Client: The target is a plasmid stabilization system protein from Planctomycetia. Its sequence is: MVVDDLKSATDYYDDISVDLGNRFRSAFRDRLRDLSQRPESFGCVYGIMRVATVHRFPYVLLFENRDEFVAILGVFHAASDQSGWFERSM

The starting design is an 89-residue minibinder: SLEWFQQKKLAARLLSAQVNDLEKAGKKGGKKAEKEAEKEIRKLSRKFKKGQDKVFQLIIEFLDGDPKERKKKDKEIDKAAKELIKAFQ

This is the structural model for those sequences.
Amino acid sequence: MVVDDLKSATDYYDDISVDLGNRFRSAFRDRLRDLSQRPESFGCVYGIMRVATVHRFPYVLLFENRDEFVAILGVFHAASDQSGWFERSM
Amino acid sequence: SLEWFQQKKLAARLLSAQVNDLEKAGKKGGKKAEKEAEKEIRKLSRKFKKGQDKVFQLIIEFLDGDPKERKKKDKEIDKAAKELIKAFQ
């Protein structure tokens, strides 16, 4: 499974229904705002890297919560190869 | 696109290198130098946060926007991410 980009995920759910597409976009937007406000509330998965799940969807936001800043590294399908997530974060 | 996040990752790594350099110089130079390094680190971190917030706002606009406008917004996000990298080179 290739790591999906945000546009591909949005298009996929829109093809099923507009309502499902809207729910995906809303869930992703909400999580992005949570990261900007409360990055420490999400658990570590590898080194200093953390993930935030997109609520009710099989996507994750990968990020680093450093002492001085938060850096969002990418968006991945949860079933995709996790080793690829970390290599891209390099 | 995934390119936005890769470009922002580069900016984060450039910031981290600068922070590491400032921390080393501060420890080498004593208490006055440590305070000055901490001040500069906070300044750099605020600059990065401002640039990252701009990228995030544009991504939100991409998500909420008309599909027709997404191509234009994609270009705006890419430009904002490149500007963030340039700020730390």

What is the site like?

Consultant: It spans target helices, neighbouring strands and the C-terminal end, mixing hydrophobic and charged residues. Every structure and change in binding I describe is computed, not measured.

Client: The first trial is R13Y, in the binder's first helix. Does it make a worse binder than the start?

Consultant: Yes, it is predicted to bind worse. Neither version can be placed reliably on the target, so no contacts explain why. The start remains the current lead.

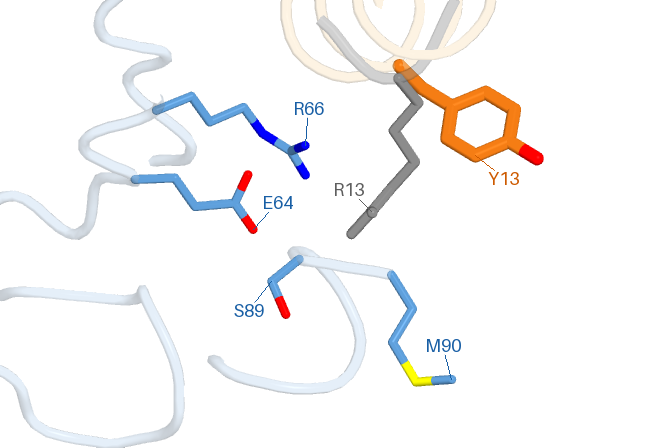
R13Y is shown with the old side chain in gray, the new in orange, and target E64, R66, S89 and M90 in blue. Here and below, any dashes link polar atoms that lie close in one sampled model; the text counts only contacts that most of the models share.

Client: Can you tell me whether E3N, in a binder loop, together with F62W, in the second helix, damages the interface? Neither old residue has dependable contacts.

Consultant: No, the pair likely benefits binding, and it becomes the current lead. The binder now has a defined placement, with N3 against target D4 and W62 against target L6, K7 and T10. Tryptophan's broad ring plausibly covers that helix well, but neither swap can take sole credit.

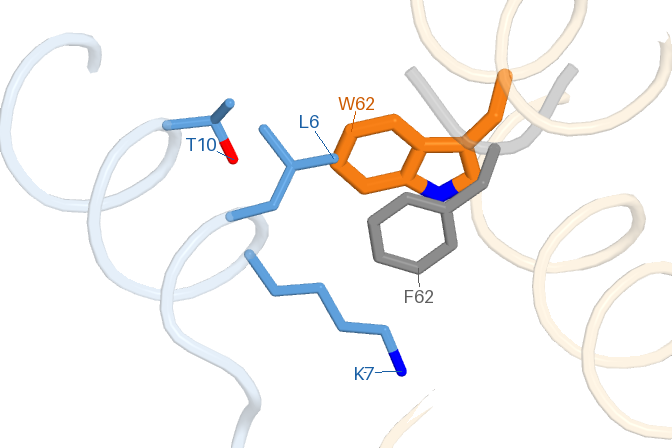
F62W is shown with target L6, K7 and T10.

Client: R70, in the binder's third helix, forms a salt bridge with target D14 and lies near the like-charged target R25. Does R70H weaken the interaction?

Consultant: Yes, the predicted interaction weakens greatly, so R70 stays. The binder no longer settles into a reliable position. Histidine is shorter and mostly neutral, so it probably cannot supply arginine's reach or charge.

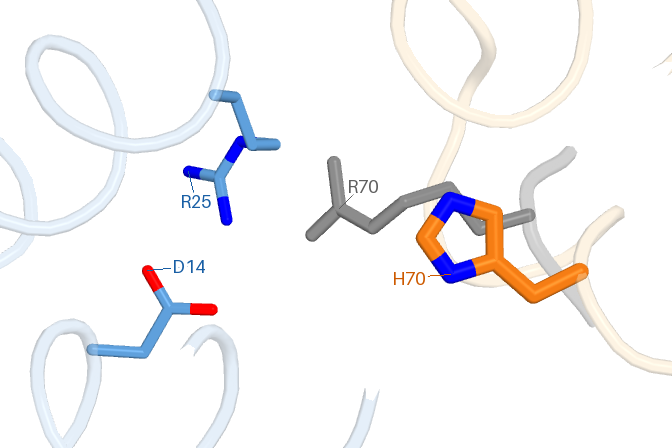
R70H is shown with target D14 and R25.

Client: L15, in the binder's first helix, rests on target F69. Does L15E bring stronger binding than the current lead's?

Consultant: No, predicted binding weakens, and L15 is kept. Glutamate only grazes F69, and binder I41 loses contact with target E68. A charged group is presumably a poor substitute for leucine against an aromatic ring.

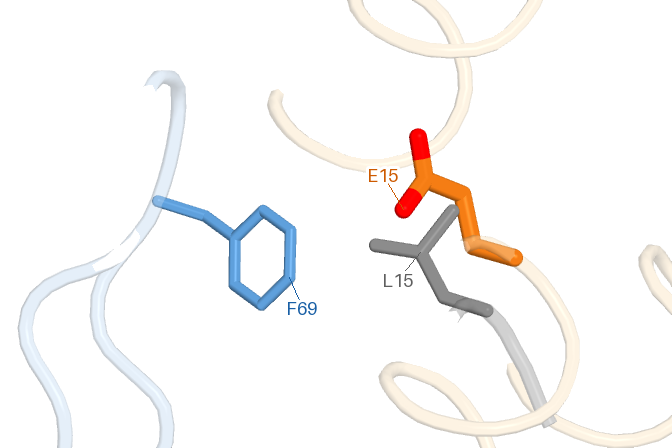
L15E is shown with target F69.

Client: K9, in the same helix, lies against target L73 and hydrogen-bonds to the backbone of target R88. Is the binder worse after K9A?

Consultant: No, it is predicted to bind far better, and this becomes the current lead. A9 nestles against L73 and R88. Binder K8 and R13 gain hydrogen bonds to the backbone of target I72 and E87 respectively, and binder A12 meets target M90. The small side chain probably lets the helix seat more closely. That apparently outweighs losing binder I41's contact with target E68 and binder R70's salt bridge with target D14.

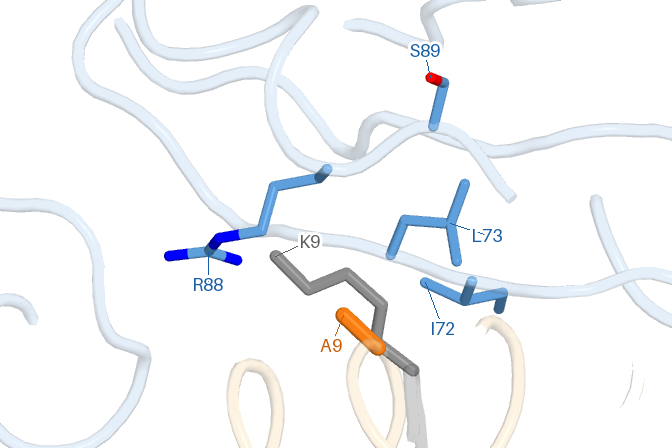
K9A is shown with target I72, L73, R88 and S89.

Client: Binder S16, in the first helix, touches target M90, while binder R70 now leans on target R25. Would S16N with R70V damage the interface?

Consultant: Yes, binding is expected to suffer badly, so neither is kept. N16 still touches M90 and adds a hydrogen bond to its backbone, but V70 has no stable partner. Binder A9 leaves target L73, binder Q52 loses its bond to target I72, and binder F56 leaves target L32. This suggests a broad shift that either swap could cause.

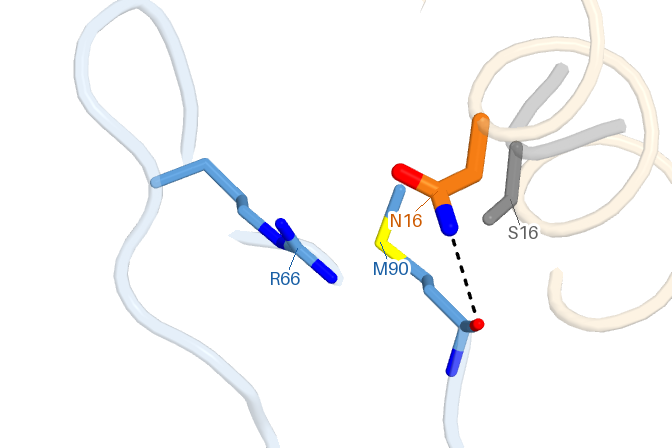
S16N is shown with target R66 and M90.

Client: Q52, in the binder's second helix, hydrogen-bonds to the backbone of target V70 and I72. Does Q52A weaken the interaction?

Consultant: Yes, it weakens the modelled interaction, and Q52 stays. Alanine makes no lasting contact. Binder F56 picks up target S36, but binder F5, K8 and A9 lose links to target G74, I72 and L73 respectively. Glutamine's amide probably fastens the binder to this strand in a way a methyl group cannot.

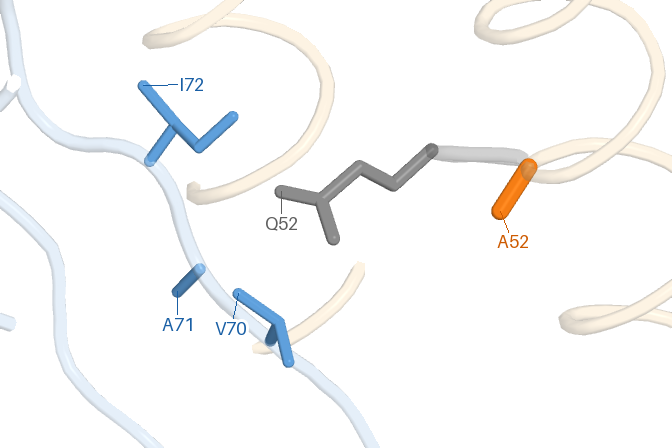
Q52A is shown with target V70, A71 and I72.

Client: F56, also in the binder's second helix, sits against target L32 and I72. Does F56V give stronger binding than the current lead?

Consultant: Yes, stronger binding is predicted, making this the current lead. Valine keeps the L32 contact and gives up I72. The contacts alone don't explain the gain, though a compact hydrophobic group may fit this space more comfortably.

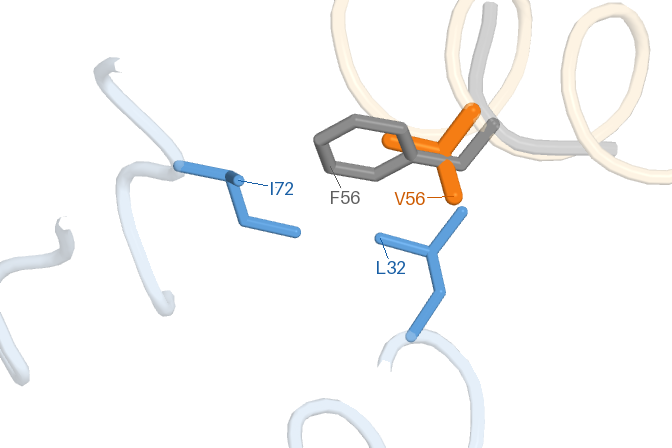
F56V is shown with target L32 and I72.

Client: Binder A9 touches target L73 and R88, and binder S45, in the second helix, touches target E68 and F69. Is the binder worse with A9Q and S45I?

Consultant: Yes, it is computed to bind worse, so both are dropped. Each new residue keeps the old partners, Q9 adds a hydrogen bond to the R88 backbone, and binder R13 meets target M90. Added contacts need not help: the extra bulk may hinder close seating, though the swaps' effects cannot be separated.

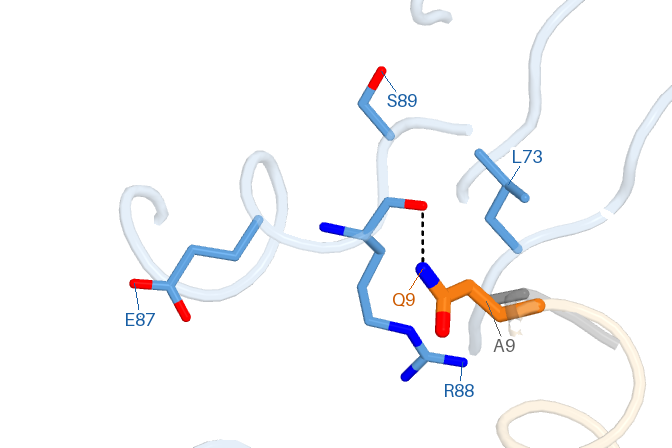
A9Q is shown with target L73, E87, R88 and S89.

Client: Binder Q6, in the first helix, touches target R88, and binder W62 covers target L6, K7 and T10. Can you tell me whether Q6E with W62F harms the interface?

Consultant: No, predicted binding holds about level, and the current lead is unchanged. E6 forms a salt bridge with R88, while F62 only brushes K7. Binder R70 regains its bridge to target D14, and binder D74 rests against target K7. These gains may offset the smaller ring's lost coverage.

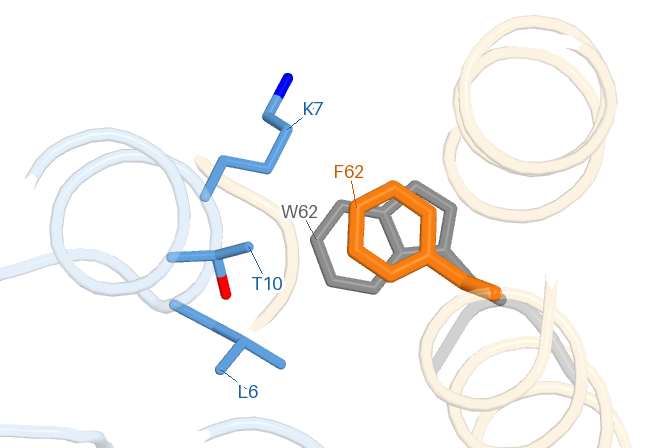
W62F is shown with target L6, K7 and T10.

Client: F5, in the binder's first helix, sits among target L6, F28, I72, G74 and V75, with binder Q6 on target R88. Does F5D with Q6N weaken the interaction?

Consultant: Yes, it weakens sharply in the prediction, and neither is kept. Binder D5 merely skims target D5 and L73, and binder N6 hardly reaches target M1. Binder K8's backbone bond and the A12 and S16 contacts with target M90 vanish, despite new contacts with target R66 and K7. Putting a charge in place of a ring in a hydrophobic pocket is the likeliest cause, although Q6N may contribute.

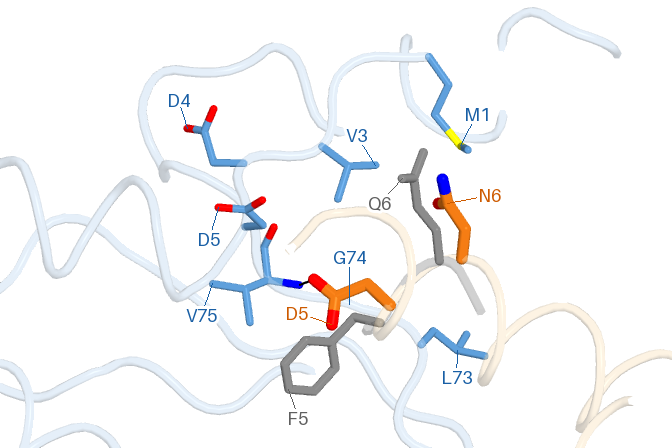
F5D and Q6N are shown with target M1, V3, D4, D5, L73, G74 and V75.

Client: Returning to binder W62, on target L6, K7 and T10, does W62Q alone bring stronger binding?

Consultant: No, predicted binding is far weaker, so W62 stays. Glutamine finds no steady partner, binder W4 leaves target K7, and binder A12 and S16 leave target M90. New contacts with target R88 and I72 don't compensate. This position seems to need an aromatic surface that a flexible polar chain lacks.

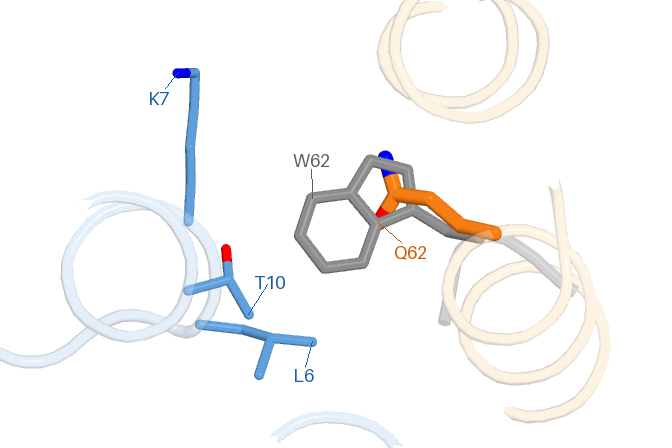
W62Q is shown with target L6, K7 and T10.

Client: L63, in the binder's second helix, contacts target L6, R25, F28 and R29. D74, in its third, forms a salt bridge with target K7. Is the binder worse after L63V and D74A?

Consultant: Yes, it is predicted to bind far worse, and both are discarded. No trustworthy placement remains. Valine may be too short to fill leucine's space, and alanine cannot form the salt bridge, so either or both could be responsible.

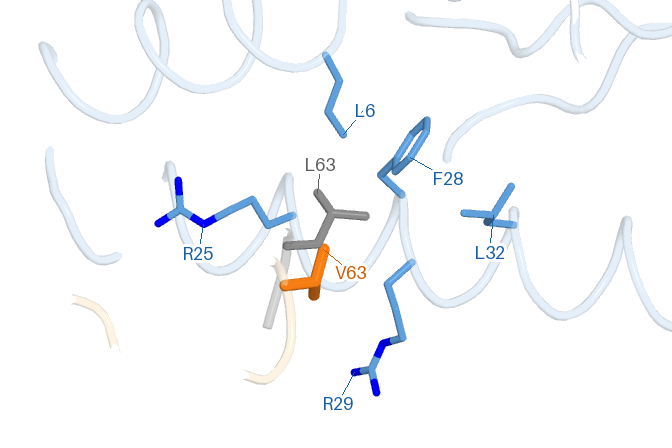
L63V is shown with target L6, R25, F28, R29 and L32.

Client: K8, in the binder's first helix, lies along target I72 and hydrogen-bonds to its backbone. Would K8R damage the interface?

Consultant: Yes, modelled binding suffers greatly, so K8 stays. Arginine preserves both interactions, while binder A9 loses contact with target R88. That hardly explains so large a drop, though the bulkier tip may nudge the helix out of place.

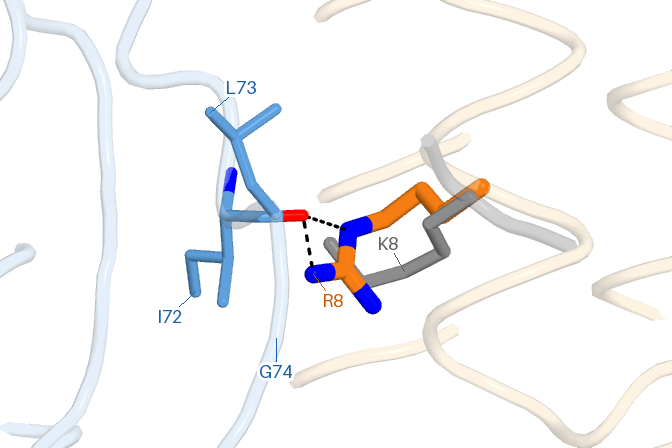
K8R is shown with target I72, L73 and G74.

Client: Binder R13 hydrogen-bonds to the backbone of target E87 and S89. Does R13S weaken the interaction?

Consultant: Yes, the computed interaction weakens, and R13 is retained. Serine holds no consistent contact. Since tyrosine also fares worse, albeit in the starting design, arginine's combination of reach and hydrogen-bond donors probably suits this stretch of backbone.

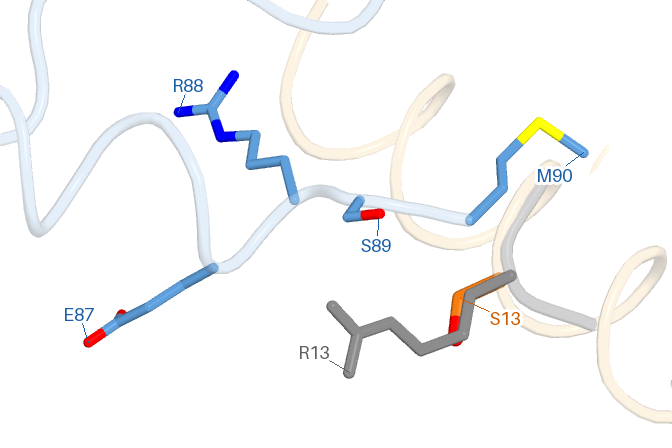
R13S is shown with target E87, R88, S89 and M90.

Client: Binder F5 and L63 both touch target L6 and F28, with F5 also on target I72, G74 and V75, and L63 on target R25 and R29. Does F5L with L63Y strengthen binding?

Consultant: No, predicted binding falls steeply, and the current lead stands. The binder cannot be positioned with confidence. Leucine may underfill the pocket, or tyrosine may crowd the target helix, but this trial cannot distinguish them.

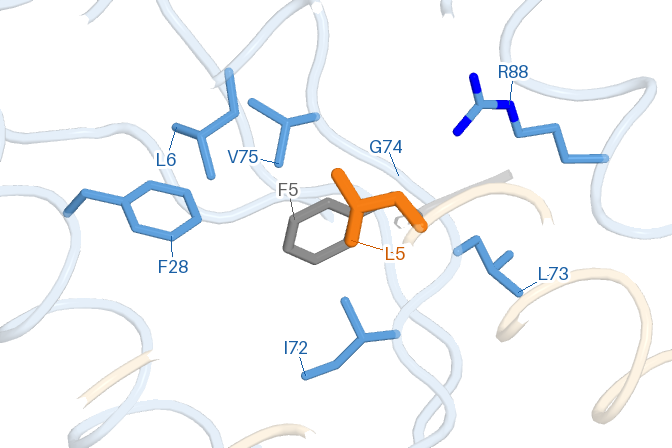
F5L is shown with target L6, F28, I72, L73, G74, V75 and R88.

Client: Which design is best overall?

Consultant: The one carrying E3N, K9A, F56V and F62W. It is predicted to bind far better than the start, with a confidently modelled interface. Its sequence is: SLNWFQQKALAARLLSAQVNDLEKAGKKGGKKAEKEAEKEIRKLSRKFKKGQDKVVQLIIEWLDGDPKERKKKDKEIDKAAKELIKAFQ

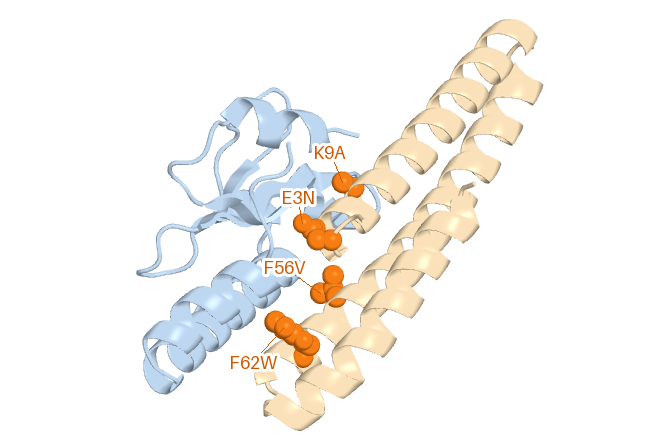
The final complex is shown with the target in pale blue, the binder in pale orange, and side chains that differ from the start as orange spheres.

Client: What does this target want from a binder?

Consultant: The predictions favor a hydrophobic core around target L6 and F28, supplied by binder F5 and L63, although both are varied only in paired swaps. Alongside, they favor an aromatic residue at binder position 62, leucine at 15 against target F69, and valine over phenylalanine at 56 against target L32. Binder position 9 does best small, as alanine.

Around that core, they favor polar side chains that reach the target's backbone: binder K8 and Q52 at the strand, and binder R13 at the C-terminal end. Arginine is preferred at binder position 70, and, less certainly, aspartate at 74 opposite target K7.

They argue against charged or polar replacements at the hydrophobic contacts, shortening the backbone-binding side chains, and adding bulk at binder positions 8 and 9, even through a swap as mild as lysine to arginine.